Scientist: The target is the AGAP009078-PA-like protein from Anopheles.

Target sequence: MANARQSTLLIYRQQDKVQQVQDQLFEVAIKYVGKGHVIFFTLERFERFTESALAQFSDMFKNIIFYYVQSIDKLMEKLVDLQRWENCIPAMIIVDSLDSMTITGDCQSSEHALVMAYLADTAKILSAKLKSVCKCIAAVSDVAYNDFPVELYVKECYVLNAEKLSGFSDIMHVLAEMTYQQ

Starting minibinder: SRKEELMEKMLVLIINIMFIINIFMFDVEHNAGDDEKIKEFKEEFEEMFDETMEDLEEAIKEYEEV

A model of the two together, with the target as the first chain:
């Protein structure tokens, strides 16, 4: 059916899991560079690189594009821009700290919902250009998620609770279920 | 060791500078002909590059003092 879940994953996590999830998403990005470009939205430059990343430096450097974005408005601007790309179409988009980005409105959960909608639209458009799945992942605070009607996400994306993650391989398992639908 | 720690910090900063340059080149490539967007990307690049370069210069000075 045409209403299967889009190729978007929402990870929600407690504040004490922020670094752990960021590390896991970085490992996912590294494992994914062989499948195409990865666009990685994060707040600030990394202060450390794992031994795995350094061992794969050439592939990491060629295929991961880090955008340092501190606000929701700027993030949505970049997502709209991505939808217009005709070359170097990414196979993956990651937003690792959605809840830490500044907002312009009064309601963080409503702006997070808007970003998730933009990610889903971006994934659909880019997947059509790739003729393959463009996979999108966002991580958000469980506090922001709890103030939010979950049913808006469950039909539109995959959802993971970071407390149930044992490693990045659990993320890879969900990503493997995402298939391109024509 | 302090020297080893500072060398590792300098390496990370150099790698970040390489990614910052790559972001700019990627943005310019995908927006060729849009002078207004390229001006915006240049301003973003200069801010990130200058900040990271200053941190690298500080780390180098610190390393030389050890």
């Amino acid at each position: 059916m045409a209403n299967a879940r889009q190729s978007t994953l929402l990870i929600y996590r407690q504040q004490d899991k922020v670094q752990q999830v960021q590390d896991q998403l970085f490992e996912v990005a590294i494992k994914y560079v062989g499948k195409g470009h990865v666009i990685f939205f994060t707040l600030e430059r990394f202060e450390r690189f794992t031994e795995s990343a350094l061992a794969q430096f050439s592939d990491m450097f060629k295929n991961i594009i880090f955008y340092y974005v501190q606000s929701i408005d700027k993030l949505m601007e970049k997502l709209v821009d991505l939808q217009r790309w005709e070359n170097c179409i990414p196979a993956m988009i990651i937003v690792d700290s959605l809840d830490s980005m500044t907002i312009t409105g009064d309601c963080q959960s409503s702006e997070h919902a808007l970003v998730m909608a933009y990610l889903a639209d971006t994934a659909k458009i880019l997947s059509a250009k790739l003729k393959s799945v463009c996979k999108c992942i966002a991580a958000v605070s469980d506090v922001a998620y709890n103030d939010f009607p979950v049913e808006l996400y469950v039909k539109e994306c995959y959802v993971l609770n970071a407390e149930k993650l044992s490693g990045f391989s659990d993320i890879m398992h969900v990503l493997a279920e995402m298939t391109y639908q024509q | 060791s302090r020297k080893e720690e500072l060398m590792e910090k300098m390496l990370v900063l150099i790698i970040n500078i390489m990614f910052i340059i790559n972001i700019f080149m990627f943005d310019v490539e995908h927006n060729a002909g849009d002078d207004e967007k390229i001006k915006e990307f240049k301003e973003e690049f200069e801010e990130m590059f200058d900040e990271t370069m200053e941190d690298l210069e500080e780390a180098i000075k610190e390393y030389e003092e050890v």

Colleague: Every structure and outcome here is a prediction, with no binding measurements behind it.

Scientist: What does L13N do? The binder's Leu13, in helix 1, only grazes the target's Arg45.

Colleague: The mutant ranks higher and becomes the incumbent. Asn13 is just as marginal, but the binder's Glu51 now packs and forms a salt bridge with Arg45, and its Asn31 hydrogen-bonds to the target's Arg84. Binder Asn16 stops packing on Arg45. The benefit may be indirect.

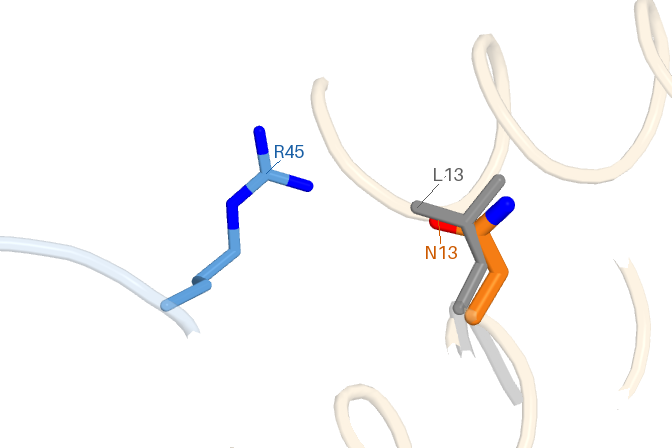
L13N beside the target's Arg45, with the old side chain gray, the new one orange and target residues blue. Only one of the repeated predictions is pictured each time, with dashes for its possible hydrogen bonds; a bond that most other predictions lack is treated as absent in the text.

Scientist: How about N13V, F19D and E44D? In helix 1, Phe19 rests on the target's Phe49, Met60, Phe61 and Phe66. In helix 2, Glu44 pairs with its Lys74.

Colleague: That ranks far lower, with no reliable binding pose. Putting a charge into such a greasy patch is the likeliest cause, though the changes can't be separated.

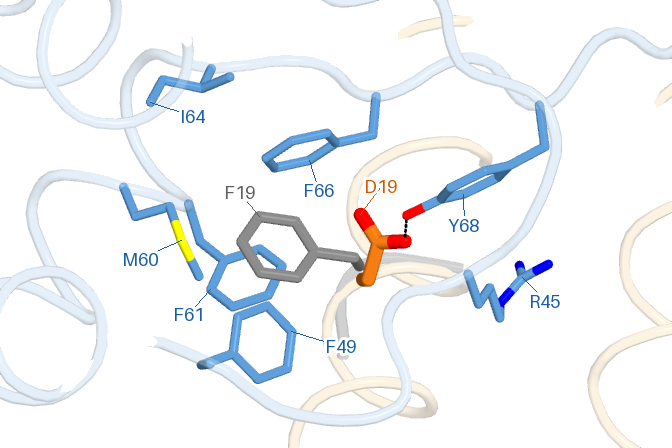
F19D among the target's Phe49, Met60, Phe61 and Phe66.

Scientist: Consider L11I, I15A and K37V. Leu11 brushes the target's Leu54, and Ile15 lies against its Phe49 and Phe57. Lys37, in helix 2, pairs with the target's Asp81, near its Arg84.

Colleague: This mutant ranks lower. Ala15 still reaches both rings, but Ile11 and Val37 make no lasting contact. The binder's Phe19 picks up the target's Phe57, and its Asn22 hydrogen-bonds to the Phe61 backbone. Those gains may not offset a smaller side chain at 15 and the lost salt bridge.

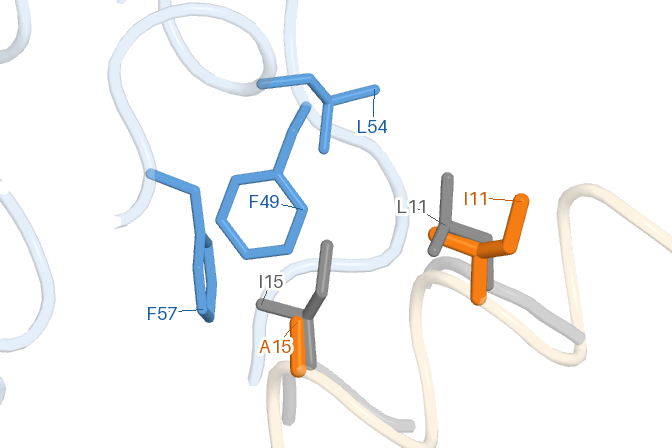
I15A and L11I near the target's Phe49, Leu54 and Phe57.

Scientist: And D55E? Asp55, in helix 2, forms a salt bridge with the target's Arg45.

Colleague: It ranks about level, so the incumbent stays. Glu55 keeps the bridge, suggesting that either acid can reach the flexible arginine.

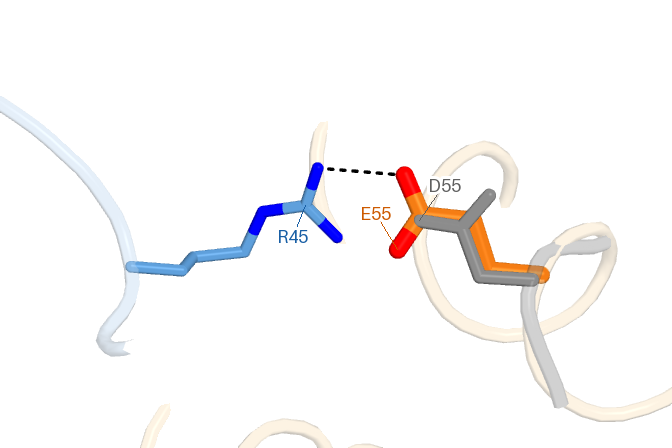
D55E beside the target's Arg45.

Scientist: What about I15P, N22D and E44Q? Ile15 meets the target's Phe49 and Phe57, Asn22 its Phe61, and Glu44 its Lys74.

Colleague: The design ranks far lower and has no dependable pose. Proline lacks the backbone NH a helix needs, so it may disrupt helix 1. Adding a charge beside Phe61 and removing one opposite Lys74 could also contribute.

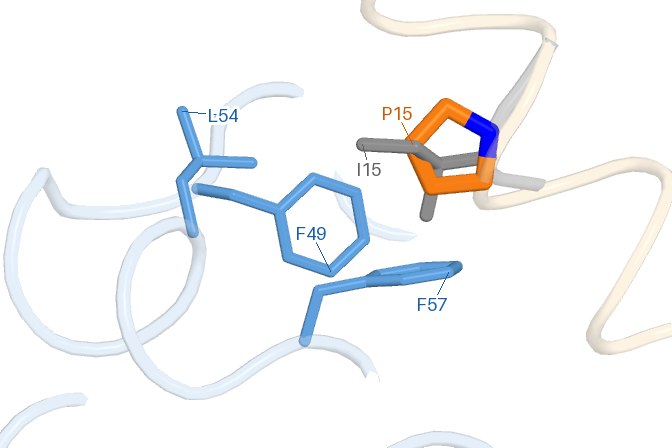
I15P, laid onto the earlier design's pose, near the target's Phe49, Leu54 and Phe57.

Scientist: Suppose we combine V12L, F19D and F26L. Val12 packs against the target's Glu47, Arg48 and Phe49, and Phe19 fills the hydrophobic patch. The binder's Phe26 contacts the target's Ile65, Trp85 and Cys88.

Colleague: It ranks far lower, and no pose is trustworthy. Asp19 is again a suspect, but all three changes alter packing along helix 1.

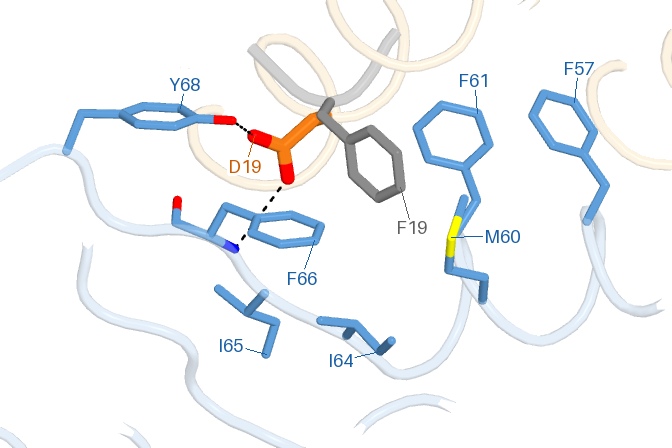
F19D near the target's Phe57, Met60, Phe61 and Phe66.

Scientist: Take N16L, F19L and E51D. Asn16 hydrogen-bonds to the backbone of the target's Phe46, Phe19 sits in its patch, and Glu51 pairs with the target's Arg45.

Colleague: This ranks far lower, without a convincing pose. Leu19 is still hydrophobic but may fill the patch less well. Leu16 cannot make a side-chain hydrogen bond, and Asp51 has less reach, so the cause is unresolved.

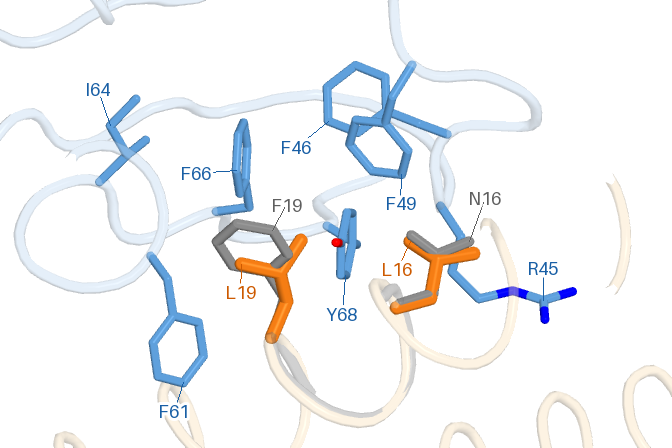
F19L and N16L, laid onto the earlier design's pose, near the target's Arg45, Phe46, Phe49 and Phe66.

Scientist: What happens with V12F alone? Val12 sits against the target's loop at Glu47, Arg48 and Phe49.

Colleague: The mutant ranks far lower. Phe12 touches the same residues, and the binder's Asn16 regains packing on Arg45, so the contacts don't explain the drop. The ring may be too bulky to sit comfortably against that loop.

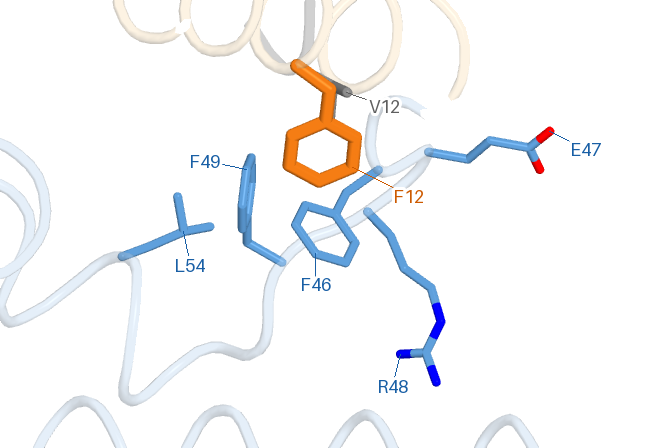
V12F beside the target's Glu47, Arg48 and Phe49.

Scientist: And F41I? Phe41, in helix 2, just skims the target's Lys78.

Colleague: The ranking hardly moves, and the incumbent holds. Ile41 has no persistent contact. The binder's Lys37 gains a salt bridge to the target's Glu77 and escapes Arg84, while binder Val12 loses Arg48 and binder Phe26 loses Trp85. The original ring apparently contributes little.

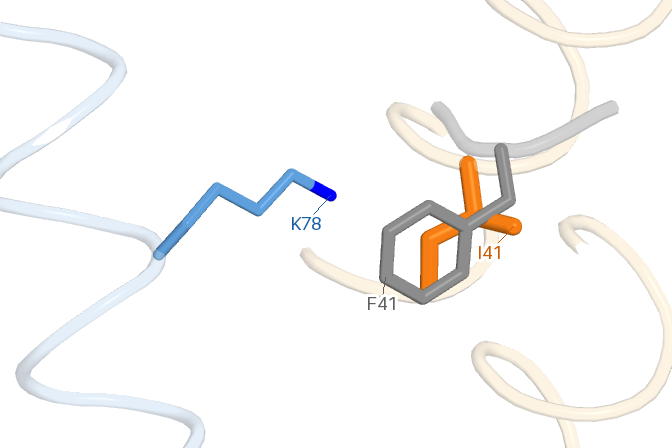
F41I near the target's Lys78.

Scientist: How does L11M fare? Leu11 is only just within reach of the target's Leu54.

Colleague: It ranks much the same and isn't kept. Met11 does pack on Leu54, but the binder's Val12 and Met48 lose the target's Arg48 and Tyr68, respectively. The gain and losses may cancel.

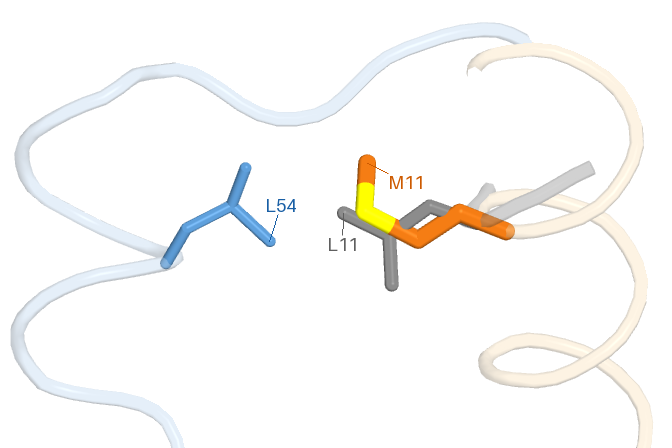
L11M beside the target's Leu54.

Scientist: What of N16G, F19H and D55E? Asn16 bonds to the target's Phe46 backbone, Phe19 contacts its aromatic cluster, and Asp55 pairs with its Arg45.

Colleague: Together they rank far lower, leaving the pose uncertain. D55E was harmless alone, which points toward the other two. Glycine gives up the side-chain hydrogen bond and tends to loosen helices, while histidine is a polar ring in greasy surroundings.

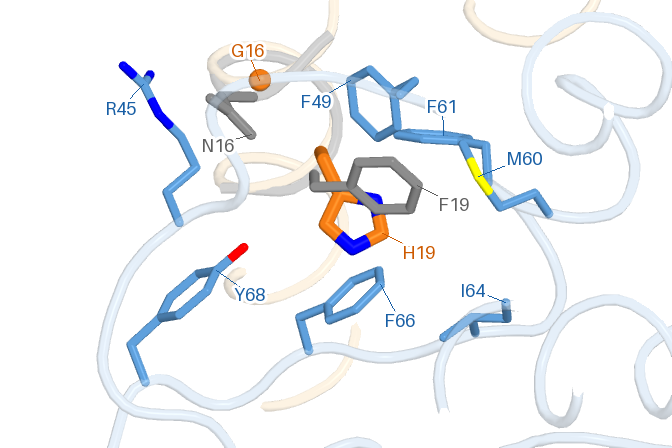
F19H and N16G near the target's Arg45, Phe49, Phe61 and Phe66.

Scientist: Now V12A, D27L and K37E. Val12 touches the target's Glu47, Arg48 and Phe49. Asp27, in helix 1, hydrogen-bonds and packs with its Tyr67 and pairs with its Lys78. Lys37 pairs with its Asp81.

Colleague: This one ranks far lower. Ala12 retains only Phe49, Leu27 merely packs on Tyr67, and Glu37 just grazes Arg84. The binder's Asn16 and Asn22 gain contacts, while its Ile23, His30 and Asn31 lose some. Thinner packing and lost polar partners plausibly share the blame.

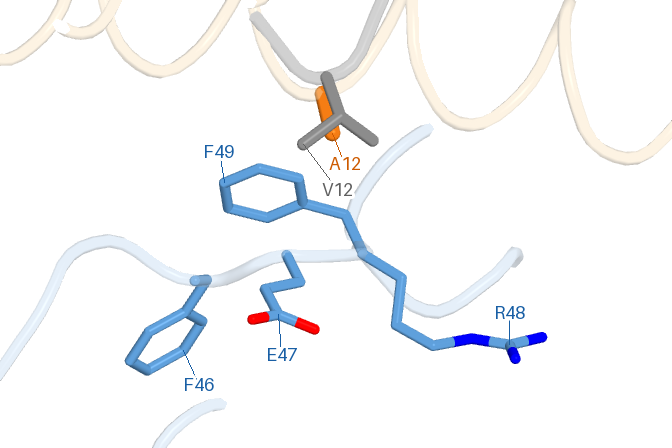
V12A beside the target's Glu47, Arg48 and Phe49.

Scientist: What does I23M do? Ile23, in helix 1, lies across the target's strand at Phe66, Tyr67 and Tyr68.

Colleague: It ranks higher and takes over as the incumbent, alongside L13N. Met23 packs on both tyrosines but not Phe66, and the binder's Asn31 loses its bond to Arg84. The contacts don't account for the gain. Perhaps a flexible, unbranched chain fits the strand and its own helix more easily.

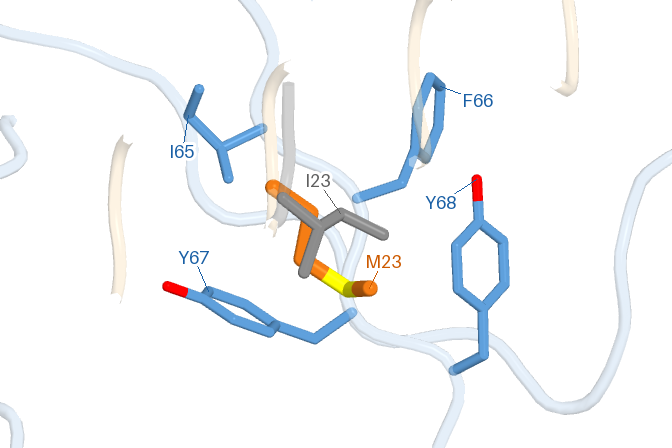
I23M against the target's Ile65, Phe66, Tyr67 and Tyr68.

Scientist: Consider N13D, F26L and T52V. Asn13 skims the target's Arg45, while Thr52, in helix 2, packs and hydrogen-bonds with it. The binder's Phe26 touches the target's His37, Ile65, Trp85 and Cys88.

Colleague: The combination ranks far lower. Leu26 loses His37, and neither Asp13 nor Val52 holds a contact. The binder's Ile20 and Glu51 also stop packing on Arg45, although its Asn16 gains Arg45 and Phe49. Valine resembles threonine without the hydroxyl, so a weakened network around Arg45 is plausible, as is poorer filling at 26.

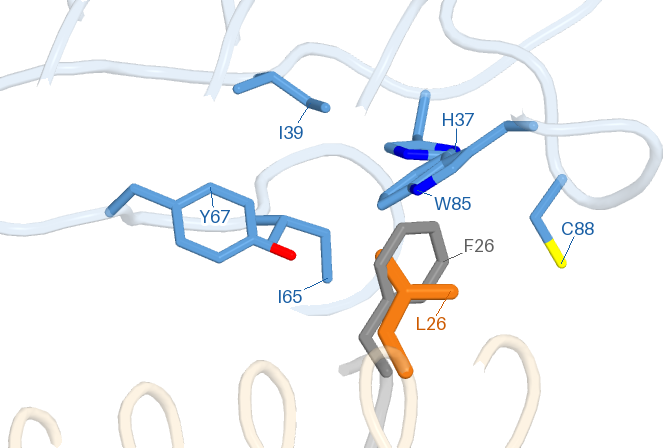
F26L among the target's His37, Ile65, Trp85 and Cys88.

Scientist: And M48I? Met48, in helix 2, leans on the target's Tyr68.

Colleague: That ranks lower. Ile48 keeps Tyr68 and adds Arg45, and the binder's Ile20 also reaches Tyr68. Extra contacts evidently don't guarantee a better design, and they leave this result unexplained.

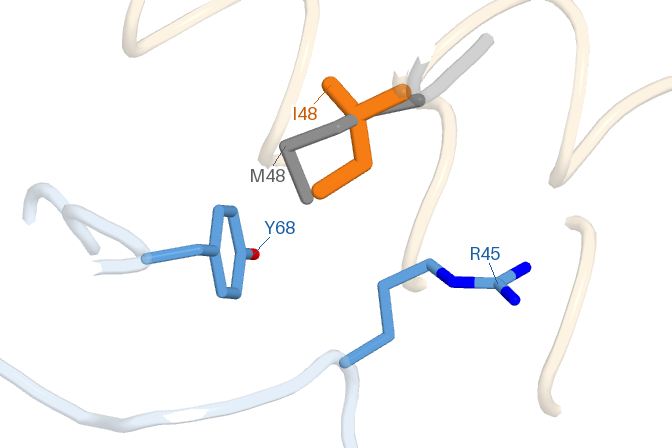
M48I near the target's Arg45 and Tyr68.

Scientist: What about F41W? Phe41 has only its glancing contact with the target's Lys78.

Colleague: The mutant ranks far lower. Trp41 merely brushes Lys78 and Asp81. Its double ring may be awkward to accommodate among these charged residues, though the contacts show no clear cause.

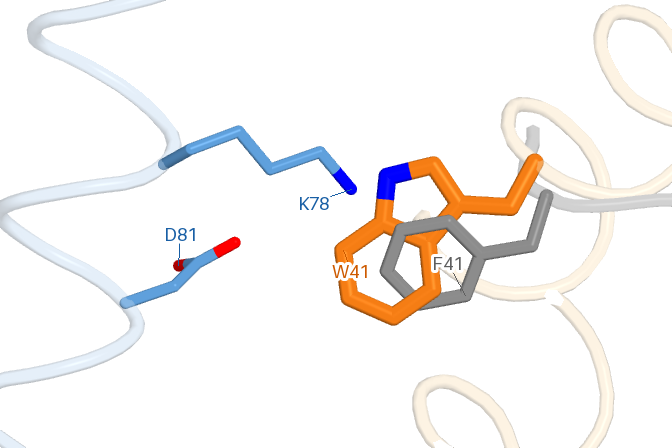
F41W near the target's Lys78 and Asp81.

Scientist: Take M23P, E29R and K37P. Met23 packs on the target's Tyr67 and Tyr68, Glu29 grazes its Cys88, and Lys37 pairs with its Asp81.

Colleague: It ranks far lower, with no credible pose. A proline in each helix could distort the scaffold while removing useful side chains. Arg29 can't be judged separately.

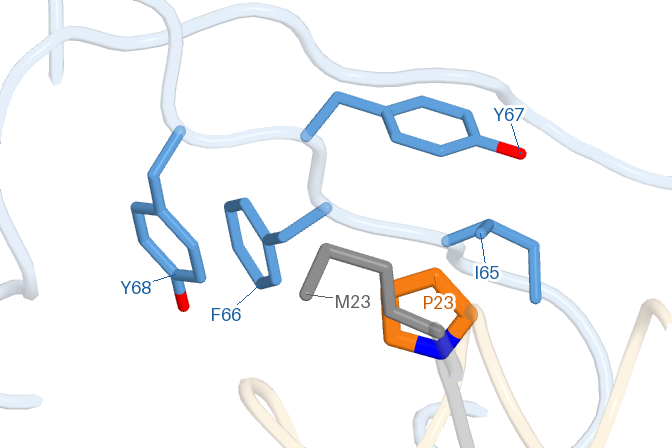
M23P beside the target's Phe66, Tyr67 and Tyr68.

Scientist: How about M25E, F41Y and M48I? Met25, in helix 1, has no regular target contact. Phe41 skims the target's Lys78, and Met48 rests on its Tyr68.

Colleague: This ranks higher and becomes the incumbent. Tyr41 hydrogen-bonds to the target's Asp81, Glu25 stays clear of the target, and Ile48 packs on Arg45 and Tyr68. The binder's Asn16, Phe19 and Ile20 gain packing on the target's Arg45, Phe26 and Tyr68, respectively, while its Asn22 leaves Phe61. Since M48I ranked lower alone, its companions probably help. Tyrosine offers a hydroxyl without tryptophan's bulk, and glutamate may suit an exposed position, but neither is tested alone.

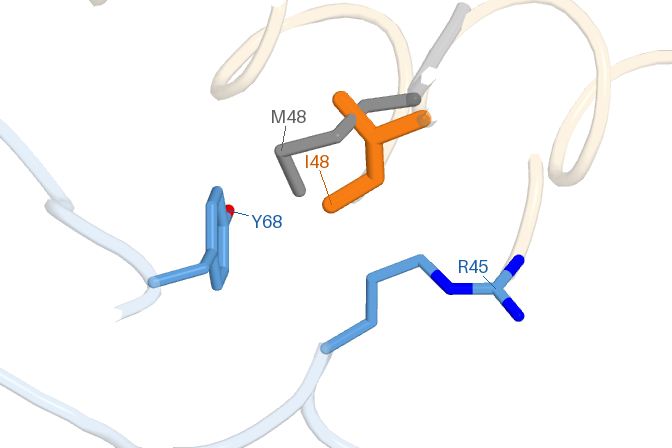
M48I beside the target's Arg45 and Tyr68.

Scientist: Which design is best overall?

Colleague: That one, carrying L13N, I23M, M25E, F41Y and M48I. It ranks far higher than the start, and its interface is predicted with confidence.

Final sequence: SRKEELMEKMLVNIINIMFIINMFEFDVEHNAGDDEKIKEYKEEFEEIFDETMEDLEEAIKEYEEV

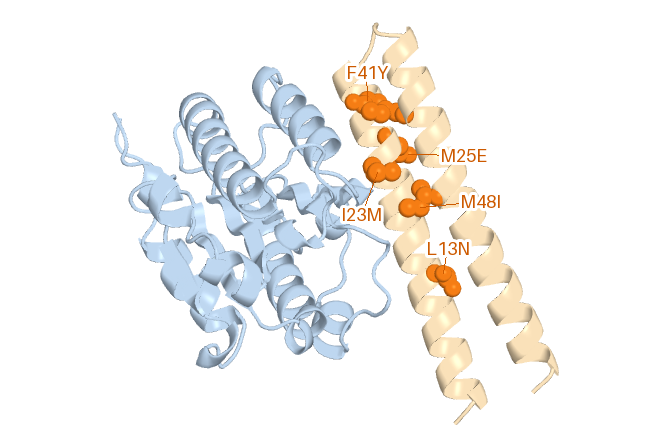
The final complex, with the target pale blue, the binder pale orange and side chains that differ from the start as orange spheres.

Scientist: So what does this target want from a binder?

Colleague: The predictions favor a hydrophobic face on helix 1. Binder Val12, Ile15, Met18 and Phe19 cover the target's patch around Phe49, Phe57, Phe61 and Phe66, with a compact side chain at 12 and apparently phenylalanine at 19. A flexible Met23 suits the target's Tyr67 and Tyr68, while binder Phe26 and His30 cover its Trp85 and Cys88.

Around that face, they favor matched polar partners. The binder's Asn16 and Asn22 hydrogen-bond to target backbone. Its Glu51, Thr52 and an acid at 55 surround Arg45. Its Asp27 meets Tyr67 and Lys78, its Glu40 and Glu44 meet Lys74, and its Lys37 and Tyr41 meet Asp81.

The clearest things to avoid are phenylalanine at 12 and tryptophan at 41, each costly alone. Helical prolines, replacing Phe19 and stripping polar partners also look unfavorable, though that evidence comes only from combined changes.